The site on this target poses a mixed chemical problem. Greasy side chains and charged ones sit side by side on neighboring strands, so a binder must cover apolar surface without leaving the charges between unpaired. The target is an acyl dehydratase from Rhodobacterales, and its sequence may be a single domain of the protein.

Target sequence: MFFEDFTMDFEFQTSSRKISKKEILNFALEWDPQSFHIDEVAAQQSPYGGIIASGWQTLLVAFKLILDTKLFSESSIGSPGMNYVKWILPVRPDNSLQVFGKVVSCKKSKSKPDRGFVNIAYSVIRNKDELVCSYEATHLLWCRNN

The binder is an 86-residue minibinder that meets the target mainly through four strands.

Starting binder sequence: GELPTEALVEAIRAYLDQGPEAPPARFRARAPDGVPVSLTILPFGGRWQLFVIRVRDDEPSEEHEVLTADEVLAYVRRERFRYVPN

Backbone model:
Amino acid sequence: MFFEDFTMDFEFQTSSRKISKKEILNFALEWDPQSFHIDEVAAQQSPYGGIIASGWQTLLVAFKLILDTKLFSESSIGSPGMNYVKWILPVRPDNSLQVFGKVVSCKKSKSKPDRGFVNIAYSVIRNKDELVCSYEATHLLWCRNN
Amino acid sequence: GELPTEALVEAIRAYLDQGPEAPPARFRARAPDGVPVSLTILPFGGRWQLFVIRVRDDEPSEEHEVLTADEVLAYVRRERFRYVPN
């Protein structure tokens, strides 16, 4: 889809993906080696009561699910940033993640008329019924007639 | 059991009365057609984010609104959600 196709309040959803304990541990050992992400005993004694995924890994899994929709494959020029990220509930081993997106802003580029900015509010849910993360990302997209 | 919509409204009102420093709160409910509903509410820029997840036949749908406290309560009343307390 191109910039013009993303109208205000346009909604979409991704497929679901399970996140294994092995992936959680492998990611955290390299990128986020906090005790509640890598050490079973420490995690059990933490407020989380067990191993949880890095919040950064949750964002990367969500992003891959979003890309797998192919909605941005022809038009994406990248992203200038996110307006907010809120981690609300932990992601645990073998949780299934799914993403819902809603367009909250559409702005054609003032300086480059062949592209525009689309802001999408994303909701990452676990196990079909619980919100784990809420964030808003800006997408820079080609216009269709470019 | 399920409790009437006004029991959910009162539970949510008590939460909203905590003000802008309140942690995220979750509420379980049922729609009038019996579909399970999960609500998540948190402070957002002087208003409130309301997330509503419905699970129909194992298929989730998600709605997201930024509302005033009064609008959150009005939304719950309009939808006639019945309260499923823990």
């Amino acid at each position: 889809m191109f910039f013009e196709d993303f109208t205000m309040d346009f909604e979409f959803q991704t497929s679901s993906r399970k996140i294994s304990k092995k992936e959680i541990l492998n990611f955290a050992l390299e990128w986020d080696p906090q005790s509640f992400h890598i050490d079973e005993v420490a995690a059990q004694q933490s407020p989380y009561g067990g191993i949880i995924a890095s919040g950064w890994q949750t964002l990367l899994v969500a992003f891959k699910l979003i890309l797998d929709t192919k909605l941005f494959s022809e038009s994406s020029i990248g992203s200038p940033g996110m307006n907010y990220v809120k981690w609300i509930l932990p992601v645990r081993p073998d949780n299934s993640l799914q993403v819902f997106g809603k367009v909250v802003s559409c702005k054609k580029s003032k300086s480059k008329p062949d592209r525009g900015f689309v802001n999408i509010a994303y909701s990452v849910i676990r196990n079909k019924d619980e919100l784990v993360c809420s964030y808003e990302a800006t997408h820079l997209l080609w216009c269709r007639n470019n | 059991g399920e409790l009437p919509t006004e029991a959910l409204v009162e539970a949510i009102r008590a939460y909203l009365d905590q003000g802008p420093e309140a942690p995220p709160a979750r509420f379980r409910a049922r729609a009038p057609d019996g579909v399970p509903v999960s609500l998540t509410i948190l402070p957002f820029g002087g208003r409130w984010q309301l997330f509503v997840i419905r699970v129909r036949d194992d298929e989730p749908s998600e709605e997201h609104e930024v509302l005033t406290a009064d609008e959150v309560l009005a939304y719950v009343r309009r939808e006639r959600f019945r309260y499923v307390p823990n």

Every structure and ranking below was computed by prediction; none was measured.

On the target, I88, L89, F100, I125 and L131 supply the apolar surface. Around them lie the positive K86, K102 and K128 and the negative D129 and E130, with Y84, S123 and S134 offering polar groups. In the starting design, binder residues L42, F51 and P60 lay against apolar parts of this surface, while R26, R28 and D58 faced target residues of opposite charge. Each mutant was compared with the running best, which at first was the starting design.

## Mutant 1: R26->F with L42->P

Both substitutions fell on binder strands. R26, on strand 1, packed against the target's L89 and formed a salt bridge with E130, though it also sat near the like-charged R126. L42, on strand 2, packed against K86 and I88. The double mutant ranked worse, and the starting design remained the running best. The model placed neither new side chain reliably, so no new contacts can be read. One likely factor is that phenylalanine has no charge to pair with E130, but the two effects cannot be separated.

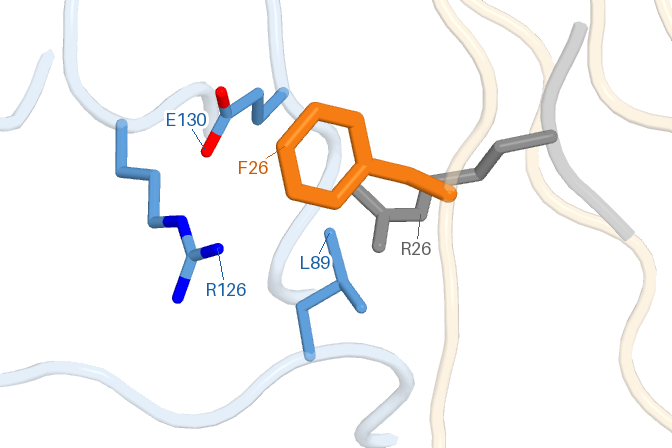
Binder R26->F near target L89, R126 and E130, with the old side chain gray, the new one orange and the target's residues blue. Throughout, dashed lines are the polar contacts of just the one model drawn; the text counts only contacts that most of the models share.

## Mutant 2: P43->W

P43, on binder strand 2, made a hydrogen bond to the target's K86 through its backbone, not its side chain. The substitution to tryptophan scored below the running best, which was kept. The model gave no dependable position for W43. Tryptophan still has a backbone that could bond, so the likelier difficulty was the bulk of its side chain beside that contact.

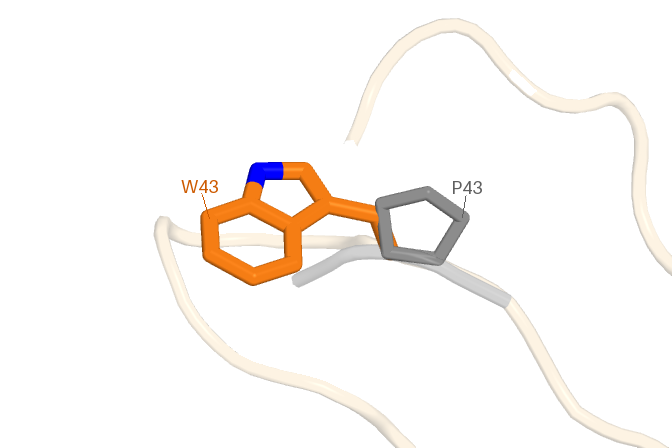
Binder P43->W laid onto the earlier design's pose, with no target residue close enough to be drawn.

## Mutant 3: R26->H

This substitution returned to R26, alone this time. The arginine still packed on the target's L89 and paired with E130, with R126 nearby. Histidine there brought a predicted loss, and the running best did not change. H26 had no trustworthy placement. A plausible reason is charge: histidine is often neutral near physiological pH, making it a less dependable partner for E130 than arginine.

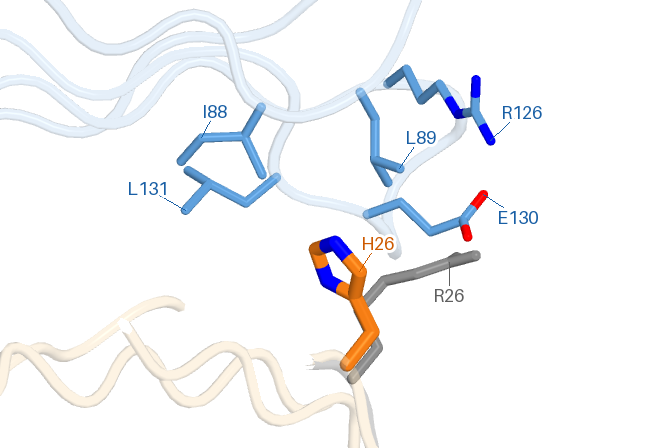
Binder R26->H with target I88, L89, R126, E130 and L131.

## Mutant 4: F44->L with D58->H

F44, on binder strand 2, packed against the target's Y84. D58, in a loop, held K128 twice over, with a backbone hydrogen bond and a side-chain salt bridge. The pair of substitutions ranked worse than the running best and was dropped. Neither L44 nor H58 was placed with confidence. Replacing D58 removed a negative charge facing a lysine, which probably did not help, though the share owed to F44->L is unknown.

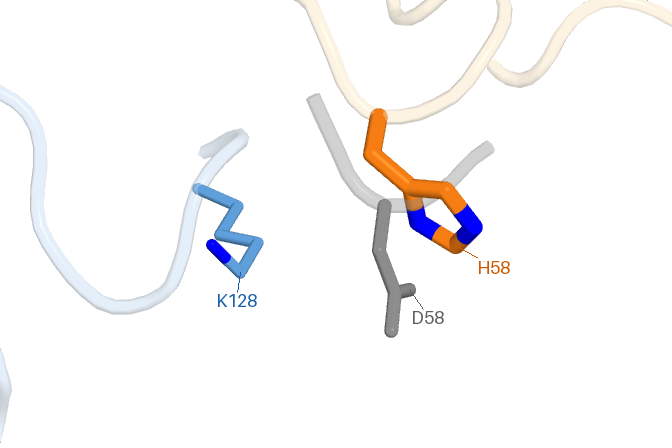
Binder D58->H with target K128.

## Mutant 5: T40->F with F44->H

Both residues sit on binder strand 2. T40 packed against the target's L131, and F44 against Y84. With F40 and H44 together, the mutant ranked far better and became the new running best. F40 now packed on L89, E130 and L131, while H44 kept Y84 and added a hydrogen bond to K86. Binder Q49 also gained a hydrogen bond to K86. There were costs: R26 no longer packed on L89, R28 lost its salt bridge with D129, and I53 lost its packing on E130. The large aromatic ring at 40 probably covered more apolar surface, but the two substitutions were not tested apart.

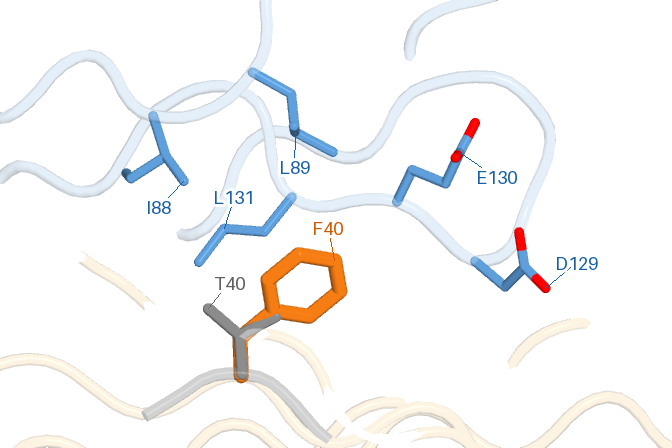
Binder T40->F with target I88, L89, D129, E130 and L131.

## Mutant 6: F51->Y with E62->H

F51, on binder strand 3, packed on the target's S123, L131 and S134. E62, on strand 4, packed on F100 and hydrogen-bonded to S123. This double mutant scored far below the running best, which stood. Yet much of the local contact survived: Y51 still packed on S123 and L131 and hydrogen-bonded to S134, and H62 packed on F100 and S123 while keeping its hydrogen bond to S123. L42 gained packing on I88, whereas D58 lost packing on K128 and H64 lost it on A121. These changes do not readily account for so large a predicted loss.

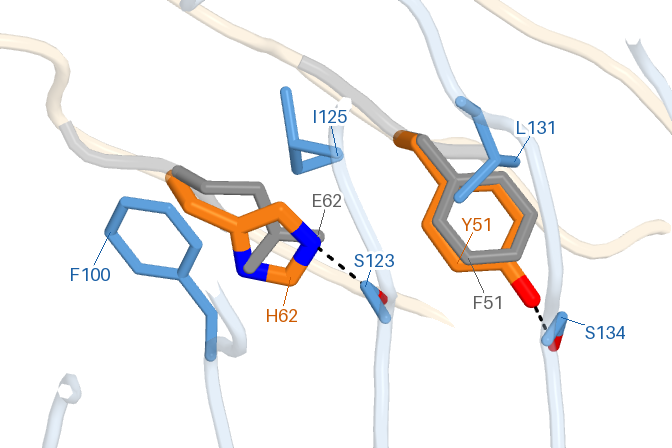
Binder F51->Y and E62->H with target F100, S123, I125, L131 and S134.

## Mutant 7: P24->K with R26->F

P24, in a loop before strand 1, packed on the target's I88. R26 now kept only its salt bridge with E130. Changing both produced a large predicted loss, and the running best carried on. No reliable pose emerged for K24 or F26. The pair set a charged side chain where I88 had an apolar neighbor and removed the charge that had faced E130; either could have hurt, and this mutant cannot say which mattered more.

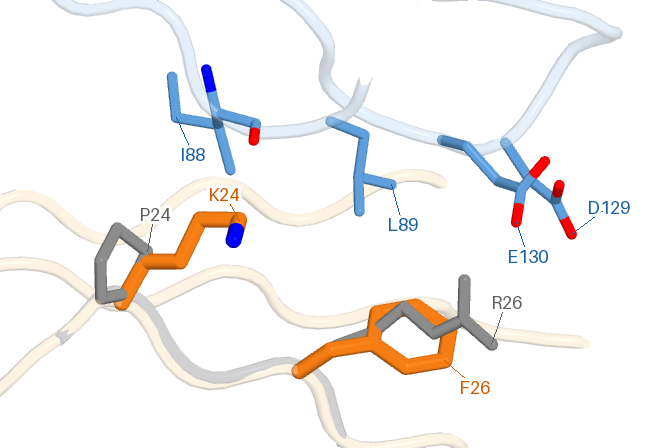
Binder P24->K and R26->F laid onto the earlier design's pose, with target I88, L89, D129 and E130.

## Mutant 8: S38->T with V55->G

S38, on binder strand 2, packed on the target's D129, and its side chain hydrogen-bonded to that residue's backbone. V55, on strand 3, made only marginal contact with K128 and D129. Together the substitutions ranked far worse, leaving the running best in place. Neither new residue was confidently positioned. Threonine keeps the hydroxyl but adds bulk, and glycine removes the side chain altogether, so either may have disturbed the contacts near D129.

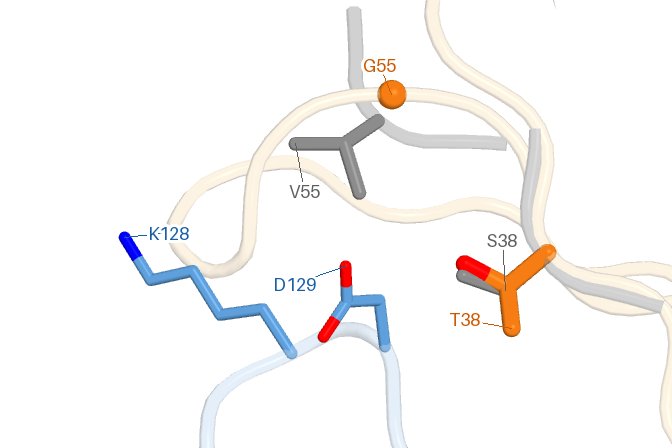
Binder S38->T and V55->G laid onto the earlier design's pose, with target K128 and D129.

## Mutant 9: L42->F with P43->Y

These neighbors lie on binder strand 2, beside the target's K86: L42 packed on it, and P43 reached it with a backbone hydrogen bond. The double mutant scored far below the running best and was not carried forward. F42 did pack more widely, on K86, I88 and S134, but Y43 held no steady contact. H44 lost its hydrogen bond to K86, and Q49 lost its bonds to both Y84 and K86. The likely reason is that the added aromatic bulk upset this polar network.

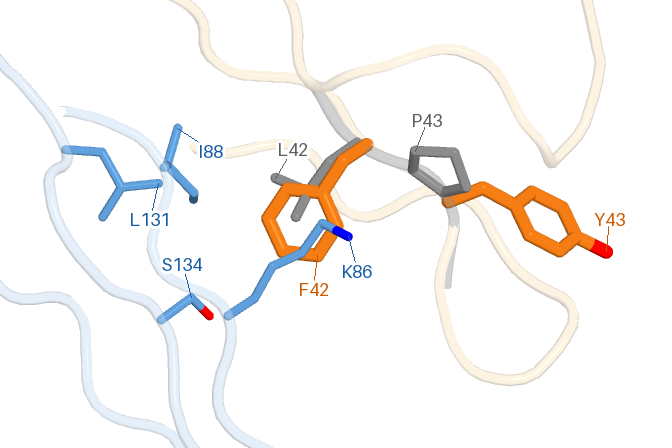
Binder L42->F and P43->Y with target K86, I88, L131 and S134.

## Mutant 10: H64->M with E65->I

On binder strand 4, H64 made a backbone hydrogen bond to the target's K102. It also packed on K102 and A121, and its side chain hydrogen-bonded to S123 and to the backbone of A121. E65 formed a salt bridge with K102. The double mutant ranked better and became the running best. M64 kept only the backbone bond to K102, and I65 had no steady target contact. The contacts listed do not explain a predicted gain that came with fewer of them, and neither substitution was isolated.

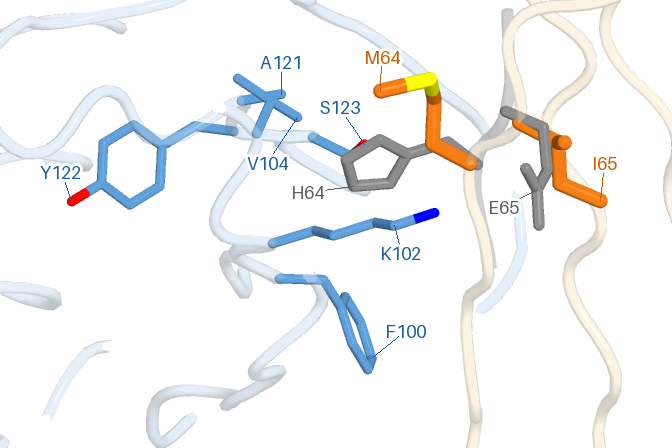
Binder H64->M and E65->I with target F100, K102, V104, A121, Y122 and S123.

## Mutant 11: Q49->R with R80->G

Q49, on binder strand 3, hydrogen-bonded to the target's Y84 and K86. R80, in a loop, had no steady target contact. This mutant ranked far worse, so the running best was retained. R49 kept a hydrogen bond to Y84, packed on it and gained a salt bridge with E136, but its bond to K86 was gone. Nearby, L42 lost its packing on K86, P43 its backbone bond to K86, and H44 its packing on Y84. Repulsion between R49 and the like-charged K86 is a reasonable inference. G80 touched nothing, though its influence was not tested separately.

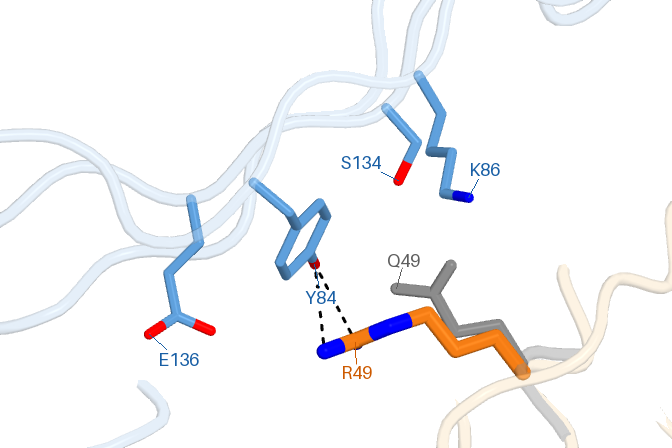
Binder Q49->R with target Y84, K86, S134 and E136.

## Mutant 12: L42->Q with S61->I

L42 packed on the target's K86 and I88, while S61, on binder strand 4, only grazed F100. The combination brought a large predicted loss against the running best, which held its place. The model settled on no clear position for either new residue. Glutamine's polar end probably suits the apolar I88 less well than leucine does, but the contribution of S61->I remains open.

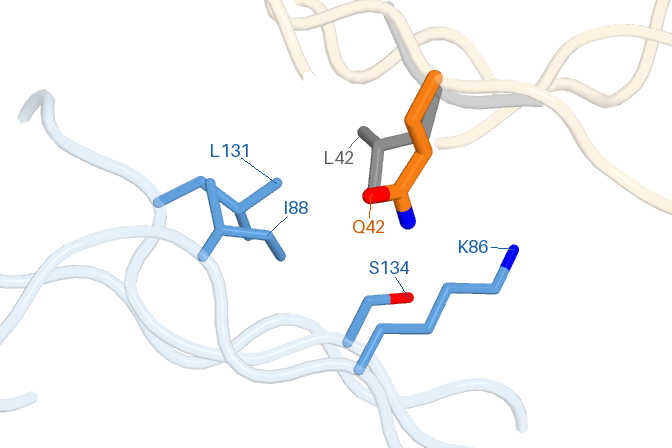
Binder L42->Q laid onto the earlier design's pose, with target K86, I88, L131 and S134.

## Mutant 13: P24->M with F51->M

P24 packed on the target's I88, and F51 on S123, L131 and S134. With methionine at both positions, the mutant scored far below the running best and was set aside. Neither methionine had a dependable pose. Both new side chains are apolar, so lost greasiness is not an obvious cause; losing the broad aromatic ring at 51 may have mattered.

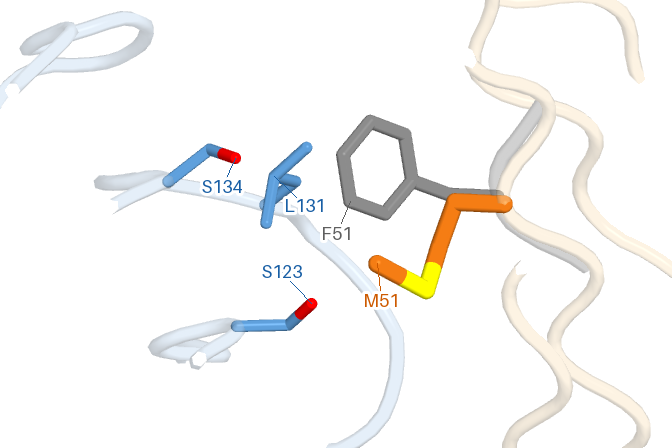
Binder F51->M with target S123, L131 and S134.

## Mutant 14: V55->R

V55 made slight contact with the target's K128 and D129 from binder strand 3. The single substitution to arginine ranked worse, and the running best went forward unchanged. R55 packed on K128 and formed a salt bridge with D129, but R26 lost its own salt bridge with D129. The new charge pair may therefore have replaced an old one rather than added to it, while also placing arginine against a lysine.

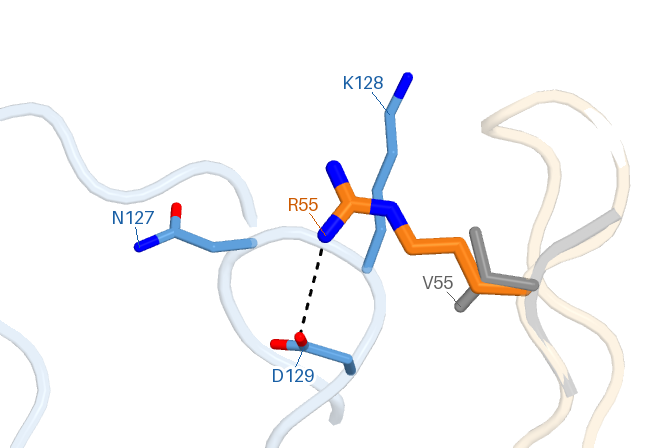
Binder V55->R with target N127, K128 and D129.

## Mutant 15: E62->L

E62, on binder strand 4, packed on the target's F100 and S123 and hydrogen-bonded to S123. Leucine in its place ranked better, and this mutant became the running best. L62 kept both packing contacts but gave up the hydrogen bond. Elsewhere, S38 gained packing on D129 and P60 on I125, while I53 lost packing on I125. An apolar side chain probably suits the face of F100 better than a charged one.

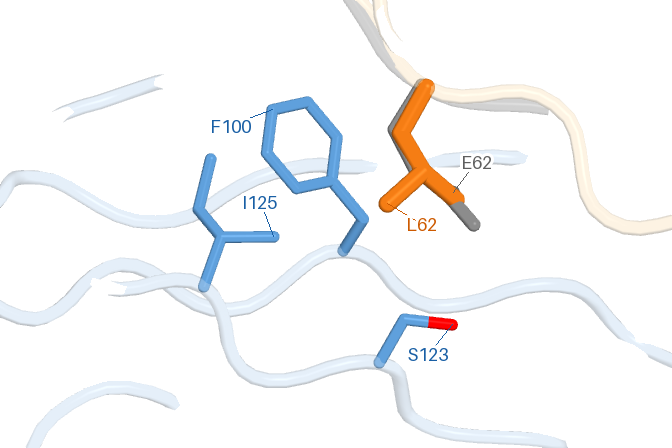
Binder E62->L with target F100, S123 and I125.

## Mutant 16: D58->E with P60->W

D58 gripped the target's K128 through a backbone hydrogen bond, packing and a salt bridge. P60, at the start of binder strand 4, packed on F100, I125 and K128. The double mutant fell far below the running best, which was kept. E58 retained only the salt bridge. W60 kept P60's contacts and added Q98, and L62 gained I125, but S38 lost its packing on D129. The longer acid's loss of the backbone bond may have outweighed the extra packing.

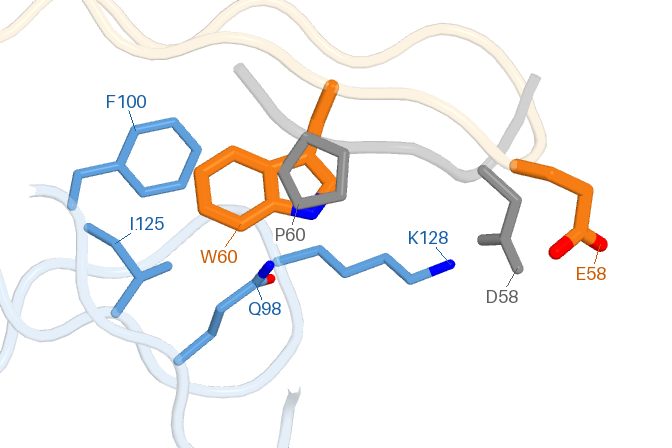
Binder D58->E and P60->W with target Q98, F100, I125 and K128.

## Mutant 17: P24->I with E59->S

P24 packed on the target's I88, and E59, on binder strand 4, came only lightly against Q13. The pair ranked worse, so the running best was unchanged. I24 still packed on I88, and S59 had no steady contact. With the main contact preserved and only a faint one lost, the contacts leave this predicted loss largely unexplained.

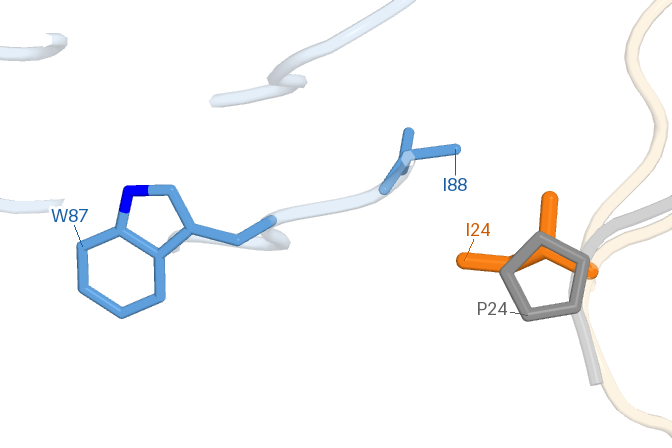
Binder P24->I with target W87 and I88.

## Mutant 18: I53->F

I53, on binder strand 3, packed on the target's D129. Phenylalanine there caused a large predicted loss, and the running best stayed in place. F53 itself touched more, packing on I125, D129 and L131. F40 and L42 both gained I88, and V55 gained D129. Against that, D58 lost packing on K128, P60 on I125 and L62 on S123. The larger ring probably crowded its neighbors.

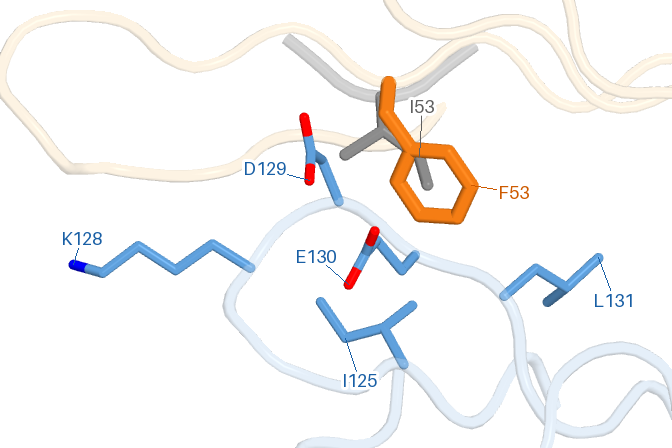
Binder I53->F with target I125, K128, D129, E130 and L131.

## Mutant 19: L42->F

This substitution tested phenylalanine at 42 without a partner. L42 packed on the target's K86. The mutant scored below the running best, which was kept. F42 packed on K86 and also I88, but H44 lost its hydrogen bond to K86. Disturbing that polar contact may have cost more than the added apolar packing returned.

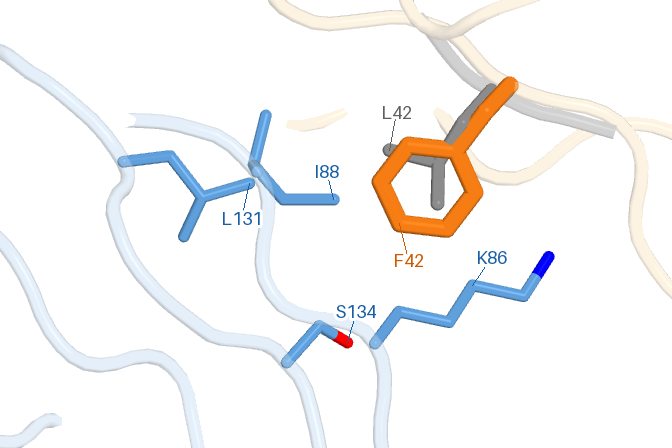
Binder L42->F with target K86, I88, L131 and S134.

## The overall best

The best design was mutant 15, carrying T40->F, F44->H, E62->L, H64->M and E65->I. It ranked far better than the starting design, with a confidently predicted interface.

Final binder sequence: GELPTEALVEAIRAYLDQGPEAPPARFRARAPDGVPVSLFILPHGGRWQLFVIRVRDDEPSLEMIVLTADEVLAYVRRERFRYVPN

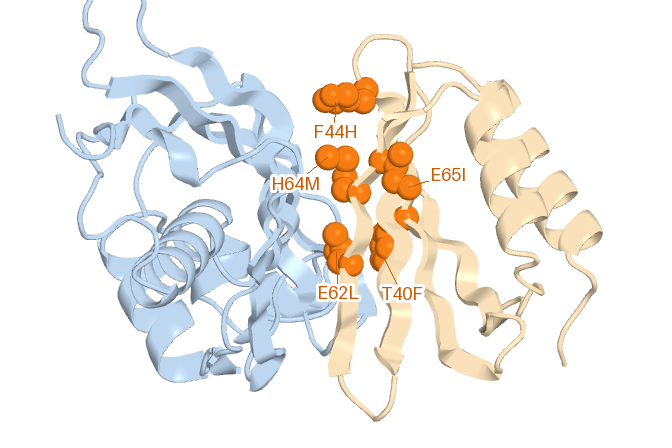
The whole final complex, with the target pale blue, the binder pale orange and the side chains that differ from the start shown as orange spheres.

## What this target wants from a binder

The predictions favor apolar side chains over the target's greasy patches, shaped to leave nearby polar contacts intact. At binder position 40, a large aromatic lay over L89 and L131, although its gain came together with F44->H. At 62, leucine against F100 was favored on its own evidence. F51 is best kept: tyrosine and methionine both accompanied large predicted losses, each alongside another change.

Around K86, the predictions favor small adjustments at most. Leucine at 42, proline at 43, histidine at 44 and glutamine at 49 worked together there. Phenylalanine at 42 and tryptophan at 43 each ranked worse alone, and arginine at 49 did so with a partner.

Charges should face their opposites. The predictions favor arginine at 26 opposite E130 and aspartate at 58 opposite K128, where even glutamate came with a loss, though P60->W was present too. S38 is worth keeping for its bond to the backbone of D129, with the caution that it was changed only once and in company.

What to avoid is bulk or charge added simply to gain contacts. I53->F and V55->R each touched more of the target, yet ranked worse. P24 also seems best left alone, since three replacements failed to improve on it, always in pairs. The gain at 64 and 65 remains unassigned and unexplained, and whether any of these designs truly binds is unknown.